# Fitting a nanobody to a large polyvalent protein associated domain

The nanobody covers a mixed surface on its target, a large polyvalent protein associated domain-containing protein. Strands offer backbone hydrogen bonds and charged side chains, while neighbouring helices and loops add hydrophobic and polar groups. All structures here are computer models, and their binding effects are predicted rather than measured.

Target: MERYTYEITFTRLDGQPDEIQQHTSEELARECFRLFDEPDSAEMYSKIEFSRHDWETGMDEILETMTF

Starting nanobody: EVQLLESGGGLVQAGDSLRLSCAASGRTLLILVLGWFRQAPGKEREFVAAIATLTDDTYYADSVKGRFTISRDNAKNTVYLQMNSLKPEDTAIYYCAASFNDLPGLWGPEGNYNYWGQGTQVTVSS

Co-folded model of the target and the binder:
């Protein structure tokens, strides 16, 4: 089990529940997060948040956020 | 929401080849893993193969390794399952599945897949 996992949380404009991606690679998670830095995202989401979960301490840390 | 539509199933003879397709639509940028599962009559659904969308890394069940190949077409959001040297025990409904989770060891369990297709029947006669 990896010590860290990485989440990308998508807060939808249409009021439906958040969408959540999970990754074990920080670099791939960041690459994926950056794919949503584009104009169509503002039509779908109010916020996209990239965070890290530390399974040893239980701590969550927000690494980057896009707001629209 | 993601929609998955399988095609390419049919009736073939043992030793034949068949290629399944699965077209993904909707919020496809959220998909990190595309997988194939199968369910034979009276059995639980079992993992067949998966591919990671960011790396094209692949993983196969032991029972199909060397005979089946998973691949995808980036331009069309389509995943394929090339099935060679088919055996009667490959007879099943084959399901396409999509996951938002690319976590080691979690590509096989069906509970980690968020969306499923309706399935396509593959029948292999002896």
């Amino acid at each position: 089990m990896e010590r860290y996992t990485y989440e990308i949380t998508f807060t939808r404009l249409d009021g439906q529940p958040d969408e959540i991606q999970q990754h074990t690679s920080e670099e791939l998670a960041r690459e994926c997060f950056r794919l949503f830095d584009e104009p169509d995202s503002a039509e779908m989401y109010s916020k996209i948040e990239f965070s890290r979960h530390d399974w040893e301490t239980g701590m969550d840390e927000i690494l980057e956020t896009m707001t629209f | 929401e993601v929609q998955l539509l399988e095609s390419g199933g049919g009736l073939v003879q043992a030793g034949d080849s068949l290629r399944l397709s699965c077209a993904a639509s909707g919020r496809t940028l959220l998909i990190l893993v595309l997988g194939w599962f199968r369910q034979a009559p009276g059995k639980e659904r079992e993992f067949v193969a998966a591919i990671a969308t960011l790396t094209d890394d692949t993983y196969y069940a032991d029972s199909v390794k060397g005979r089946f190949t998973i691949s995808r077409d980036n331009a069309k959001n389509t995943v394929y399952l090339q099935m060679n040297s088919l055996k009667p025990e490959d007879t099943a409904i084959y399901y396409c599945a999509a996951s938002f989770n690319d976590l080691p060891g979690l590509w096989g369990p069906e509970g980690n897949y968020n969306y499923w297709g309706q399935g396509t029947q593959v029948t292999v006669s002896s």

Numbering is sequential along each chain, without an antibody scheme. Each design is compared with the reference, the best design so far.

## Ile31Ala

Problem: Ile31, in the binder's CDR1 loop, only grazes target Gln21. What does Ile31Ala do to complex formation?

Solution: Complex formation is predicted to be strongly disfavoured, and no reliable binding arrangement emerges. So faint a contact hardly explains this; Ile31 may instead support the loop's shape.

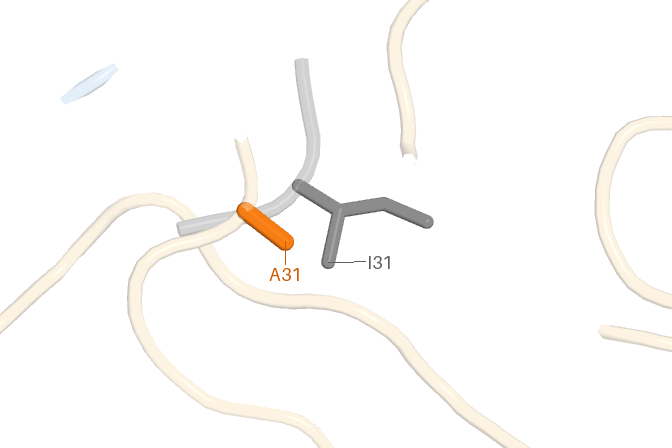
Ile31Ala, with the old side chain gray and the new one orange; target residues, blue in other close-ups, are too distant to draw. Here and below, any dashes link polar atoms that lie close in one sampled model; some don't hold up in repeat predictions, and the text doesn't count them.

## Thr55Ile + Asn101Pro

Problem: Thr55 in CDR2 rests against target Leu28, and Asn101 in CDR3 against target Gln22. Thr55Ile + Asn101Pro would impair recognition. True?

Solution: True, predicted recognition suffers badly, with no dependable model of the complex. Proline may distort CDR3 where it pairs with the target's strand, though either mutation could be responsible.

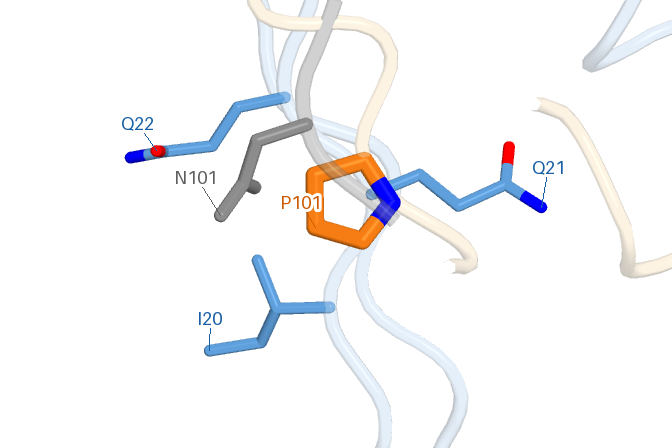
Asn101Pro beside target Ile20, Gln21 and Gln22.

## Phe100Leu + Pro104His

Problem: In CDR3, Phe100 touches target Gln21 and pairs backbones with Gln22, while Pro104 meets target Thr24. Does Phe100Leu + Pro104His leave binding unchanged?

Solution: No, predicted binding goes up, making this the reference. Leu100 keeps the backbone pairing, and binder His104 and Asp102 both gain hydrogen bonds to target Thr24. These may explain the gain, but neither mutation is tested alone.

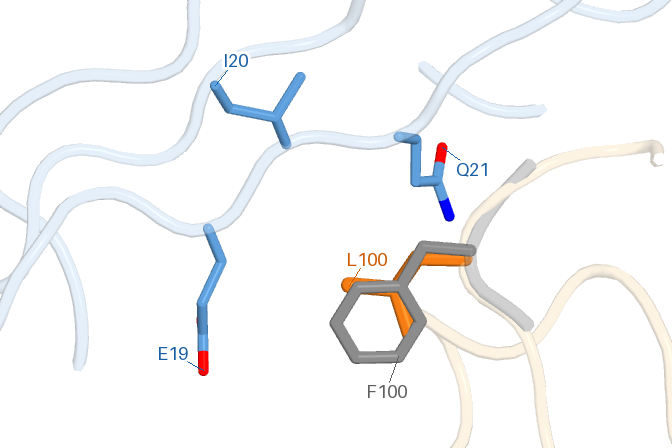
Phe100Leu beside target Glu19, Ile20 and Gln21.

## Asp102His

Problem: Binder Asp102 pairs backbones with target Gln22, touches His23 and hydrogen-bonds to Thr24. Asp102His: keep or toss?

Solution: Toss; modelled binding worsens. His102 pairs backbones with target Gln22 and Thr24, while binder Leu29 and Leu100 lose backbone hydrogen bonds. Other bonds appear elsewhere, so the contacts offer no single explanation.

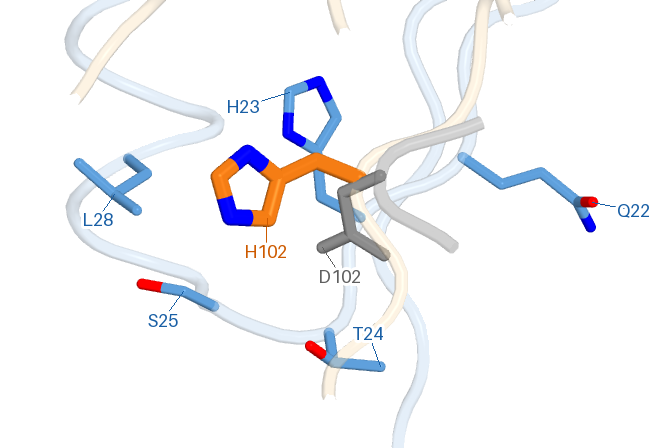
Asp102His beside target Gln22, His23 and Thr24.

## Leu29Trp

Problem: Leu29 in CDR1 touches target Phe36 and makes a backbone hydrogen bond to Gln21. Is binding better after Leu29Trp, or not?

Solution: Better, the prediction says, and Trp29 joins the reference. It loses that bond but spans target Phe36 and Met44 and hydrogen-bonds to Tyr45. A broad ring with a polar NH plausibly suits this mostly hydrophobic patch.

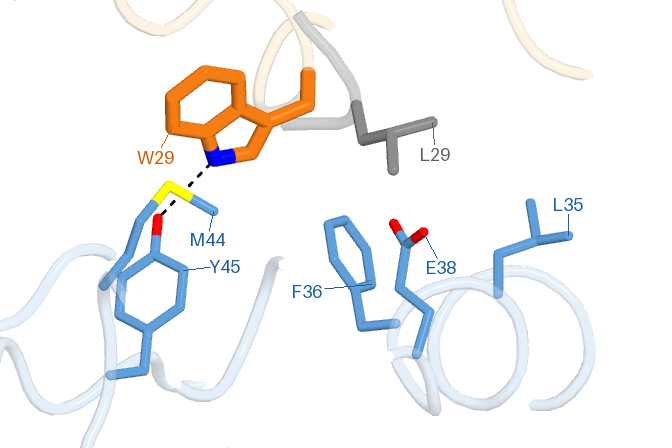
Leu29Trp beside target Phe36, Met44 and Tyr45.

## Arg27Gln + Asn101Thr

Problem: Arg27 in CDR1 forms a salt bridge with target Glu19, hydrogen-bonds to Tyr45 and lies against the like-charged Arg12. Binder Asn101 touches target Gln22. What should Arg27Gln + Asn101Thr do to complex formation?

Solution: It is predicted to be disfavoured. Gln27 hydrogen-bonds to target Glu19 and Tyr45, and Thr101 still touches target Gln22. The lost salt bridge is a likely cause, although Thr101 may contribute.

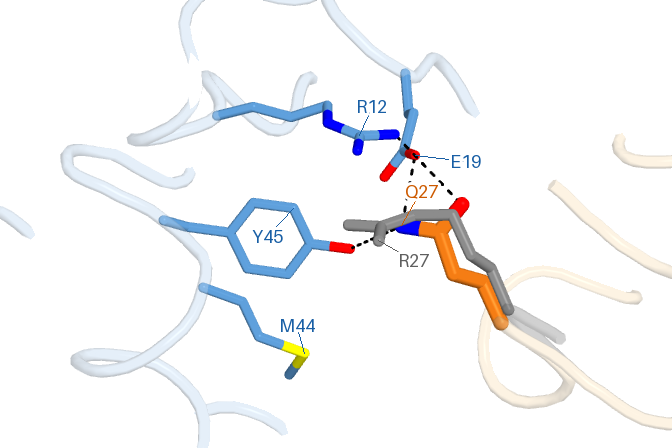
Arg27Gln beside target Arg12, Glu19 and Tyr45.

## Leu32Tyr

Problem: Leu32 in CDR1 nestles against target Gln21 and His23. Leu32Tyr would impair recognition. True?

Solution: True, computed recognition falls sharply, and the binder finds no convincing placement. Tyrosine is probably too bulky for this spot.

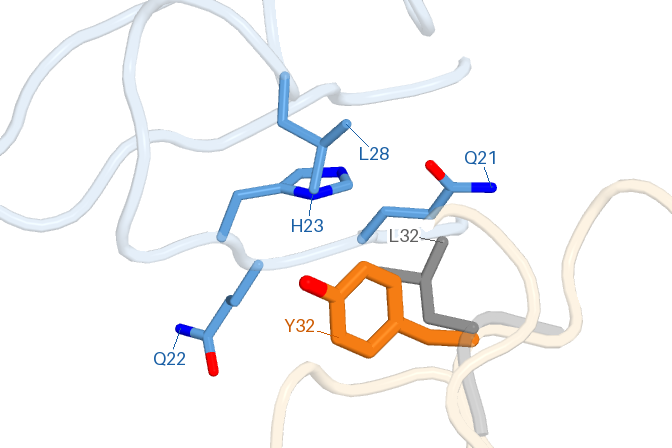
Leu32Tyr beside target Gln21, His23 and Leu28.

## Arg27Trp

Problem: Binder Arg27 still holds its salt bridge to target Glu19 and its hydrogen bond to Tyr45. Does Arg27Trp leave binding unchanged?

Solution: No, predicted binding drops steeply. Trp27 lies against target Arg12, Glu19 and Met44 but makes neither polar link. Packing apparently cannot replace a positive charge facing the glutamate.

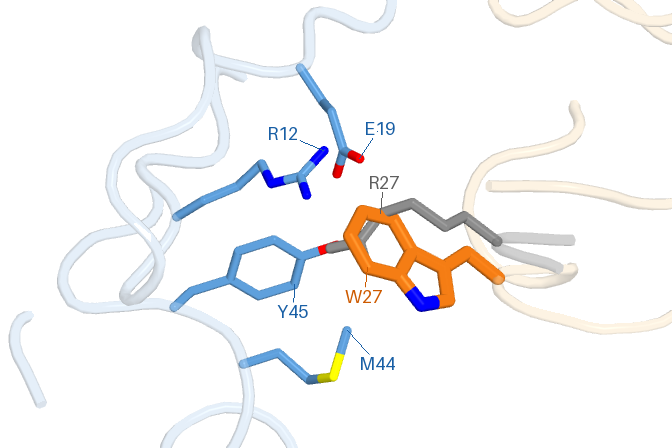
Arg27Trp beside target Arg12, Glu19 and Met44.

## Trp29Leu + Leu30Met + Leu100Phe

Problem: Binder Trp29 engages target Phe36, Met44 and Tyr45; Leu30 touches target Phe10 and Glu19; Leu100 pairs with target Gln22. Trp29Leu + Leu30Met + Leu100Phe: keep or toss?

Solution: Toss; expected binding is far worse. Met30 and Phe100 preserve their predecessors' contacts, but Leu29 loses target Met44 and Tyr45. Giving up tryptophan's earlier benefit probably explains part of the drop.

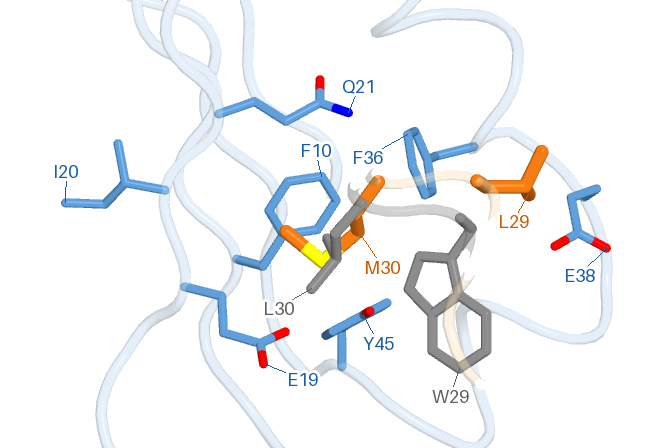
Leu30Met and Trp29Leu beside target Phe10, Glu19, Phe36 and Tyr45.

## Leu30Tyr

Problem: Leu30 in CDR1 sits against target Phe10 and Glu19, with a backbone hydrogen bond to Gln21. Is binding better after Leu30Tyr, or not?

Solution: Not better; it is predicted to be much worse, without a trustworthy bound structure. The larger, hydroxyl-tipped ring may not fit where leucine does.

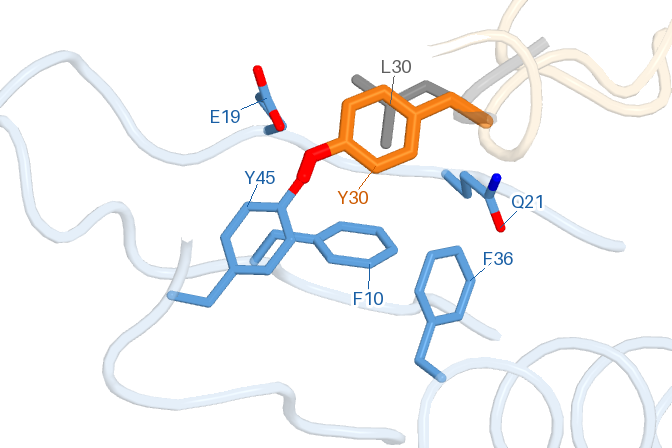
Leu30Tyr beside target Phe10, Glu19 and Gln21.

## Leu54Ile + Thr55Phe + Leu100Ser

Problem: In CDR2, Leu54 touches target Cys32 and Thr55 touches target Leu28, while binder Leu100 pairs with target Gln22. How does Leu54Ile + Thr55Phe + Leu100Ser affect complex formation?

Solution: It is predicted to be heavily disfavoured. All three contacts survive, and Ser100 adds a hydrogen bond to the backbone of target Ile20, though binder Leu30 loses its bond to target Gln21. These shifts do not readily explain so large a loss.

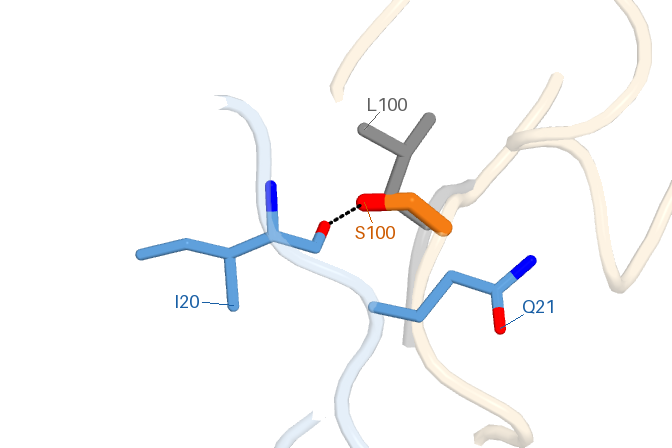
Leu100Ser beside target Ile20 and Gln21.

## Asp102Leu

Problem: Binder Asp102 lies along target Gln22, His23 and Thr24, hydrogen-bonding to the first and last. Asp102Leu would impair recognition. True?

Solution: Not true; modelled recognition improves, and Leu102 enters the reference. It pairs backbones with target Gln22 and Thr24, as histidine did, but also reaches target Leu28. That hydrophobic contact may make the difference.

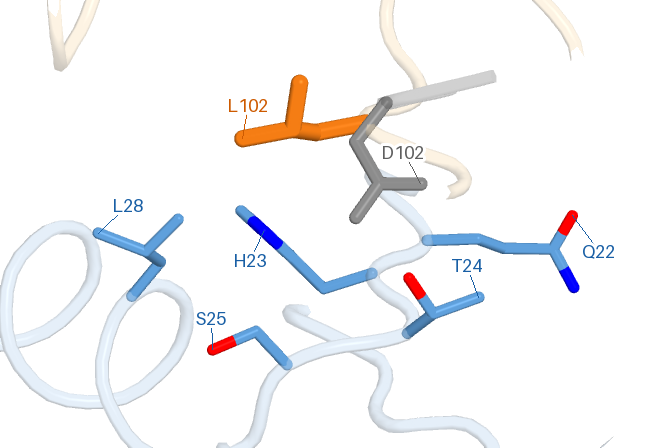
Asp102Leu beside target Gln22, Thr24 and Leu28.

## Trp107Ile

Problem: Trp107 in CDR3 has no persistent contact with the target. Does Trp107Ile leave binding unchanged?

Solution: Yes, predicted binding is about the same, probably because isoleucine also stays off the interface. The reference keeps Trp107.

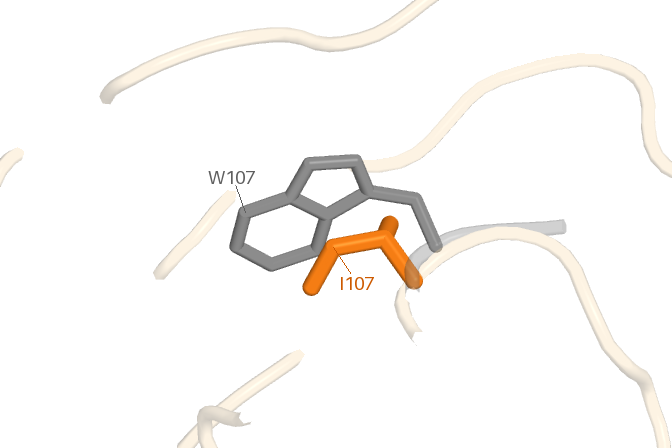
Trp107Ile, with no target residue near enough to draw.

## Leu32Val

Problem: Binder Leu32 leans on target Gln21 and His23. Leu32Val: keep or toss?

Solution: Toss; computed binding weakens. The shorter valine only brushes both residues. Together with the tyrosine result, this suggests a space sized for leucine.

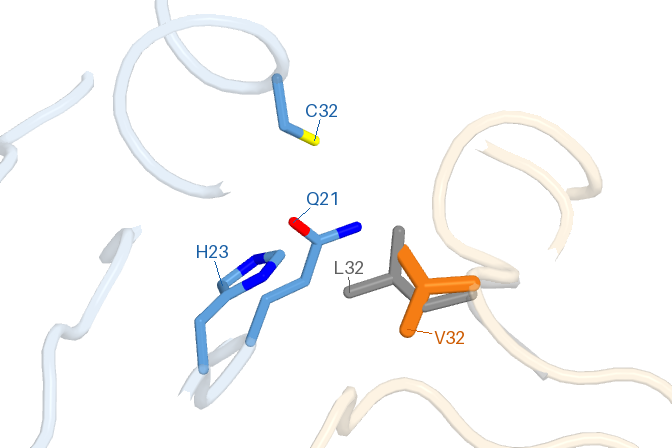
Leu32Val beside target Gln21, His23 and Cys32.

## Trp29Ser + His104Pro

Problem: Binder Trp29 contacts target Phe36, Met44 and Tyr45, and His104 makes a backbone hydrogen bond to target Thr24. Is binding better after Trp29Ser + His104Pro, or not?

Solution: No, it is expected to be far worse. Ser29 reaches only target Phe36, and Pro104, lacking a backbone NH, touches target Thr24 without bonding. Both losses could matter.

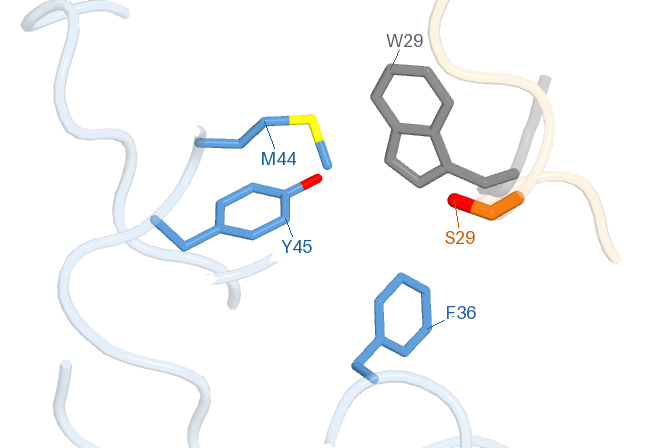
Trp29Ser beside target Phe36, Met44 and Tyr45.

## Leu102His + Trp107Ile + Gly108Leu

Problem: Binder Leu102 pairs with target Gln22 and Thr24 and touches Leu28. Further along CDR3, Trp107 and Gly108 make no lasting target contact. What does Leu102His + Trp107Ile + Gly108Leu do to complex formation?

Solution: It is predicted to be favoured, and all three join the reference. His102 keeps the pairing but loses target Leu28, while binder Leu100 regains its bond to target Gln22 and His104 reaches target Ser25. Ile107 and Leu108 stay off the interface. Neither His102 nor Ile107 helped alone earlier, so Leu108 or the combination may reshape the loop, but the cause is not isolated.

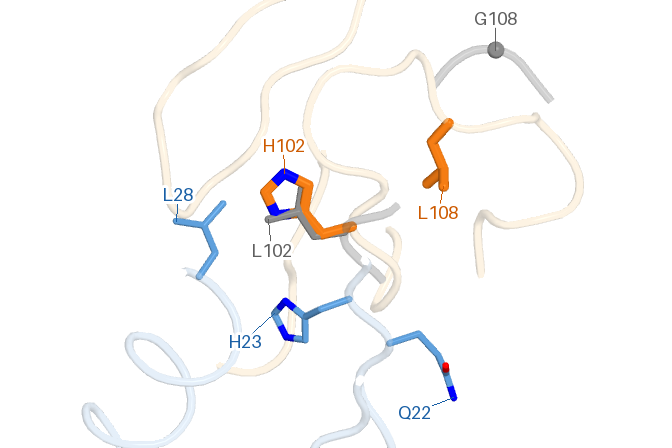
Leu102His and Gly108Leu, with target Gln22, His23 and Leu28.

## Leu54Trp

Problem: Leu54 in CDR2 rests on target Cys32, in a helix. Leu54Trp would impair recognition. True?

Solution: True, and severely, according to the prediction. Trp54 touches target Cys32 and also Leu35, but binder Asn101 loses contact with target Gln22. The big ring may nudge the binder out of position.

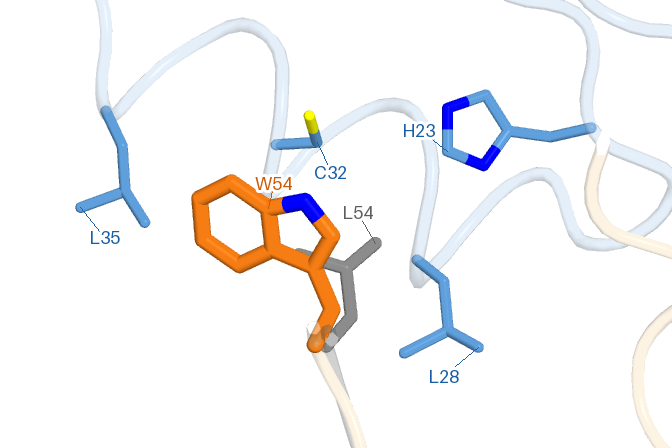
Leu54Trp beside target Leu28, Cys32 and Leu35.

## The best design

The best design carries Leu29Trp + Phe100Leu + Asp102His + Pro104His + Trp107Ile + Gly108Leu. Its interface is modelled with confidence, and it is predicted to bind far better than the starting nanobody.

Final nanobody: EVQLLESGGGLVQAGDSLRLSCAASGRTWLILVLGWFRQAPGKEREFVAAIATLTDDTYYADSVKGRFTISRDNAKNTVYLQMNSLKPEDTAIYYCAASLNHLHGLILPEGNYNYWGQGTQVTVSS

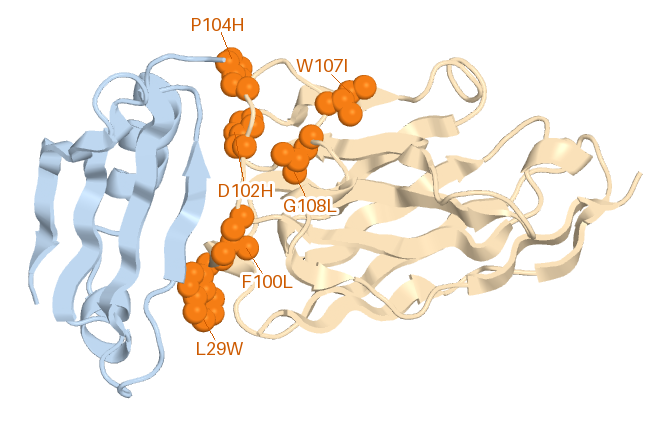
The final complex, with the target pale blue, the binder pale orange and the changed side chains as orange spheres.

## What this target wants

In the binder's CDR1, the predictions favour a positive arginine at 27 facing target Glu19, and tryptophan at 29 against target Phe36, Met44 and Tyr45. They favour leucine at 30 and 32, and keeping isoleucine at 31 despite its faint contact. In CDR2, the modestly sized Leu54 and Thr55 suit target Cys32 and Leu28.

CDR3 works largely through its backbone, with positions 100, 102 and 104 hydrogen-bonding to target Gln22 and Thr24. Leu100 and His104 are favoured as a pair. Position 102 needs no negative charge: leucine helps alone, while histidine is favoured only alongside Ile107 and Leu108.

The predictions argue against large aromatics at binder positions 27, 30, 32 and 54, and against shrinking 29, 31 or 32. Extra bulk or contacts are no guarantee of a better design; the side chain has to suit the patch it faces.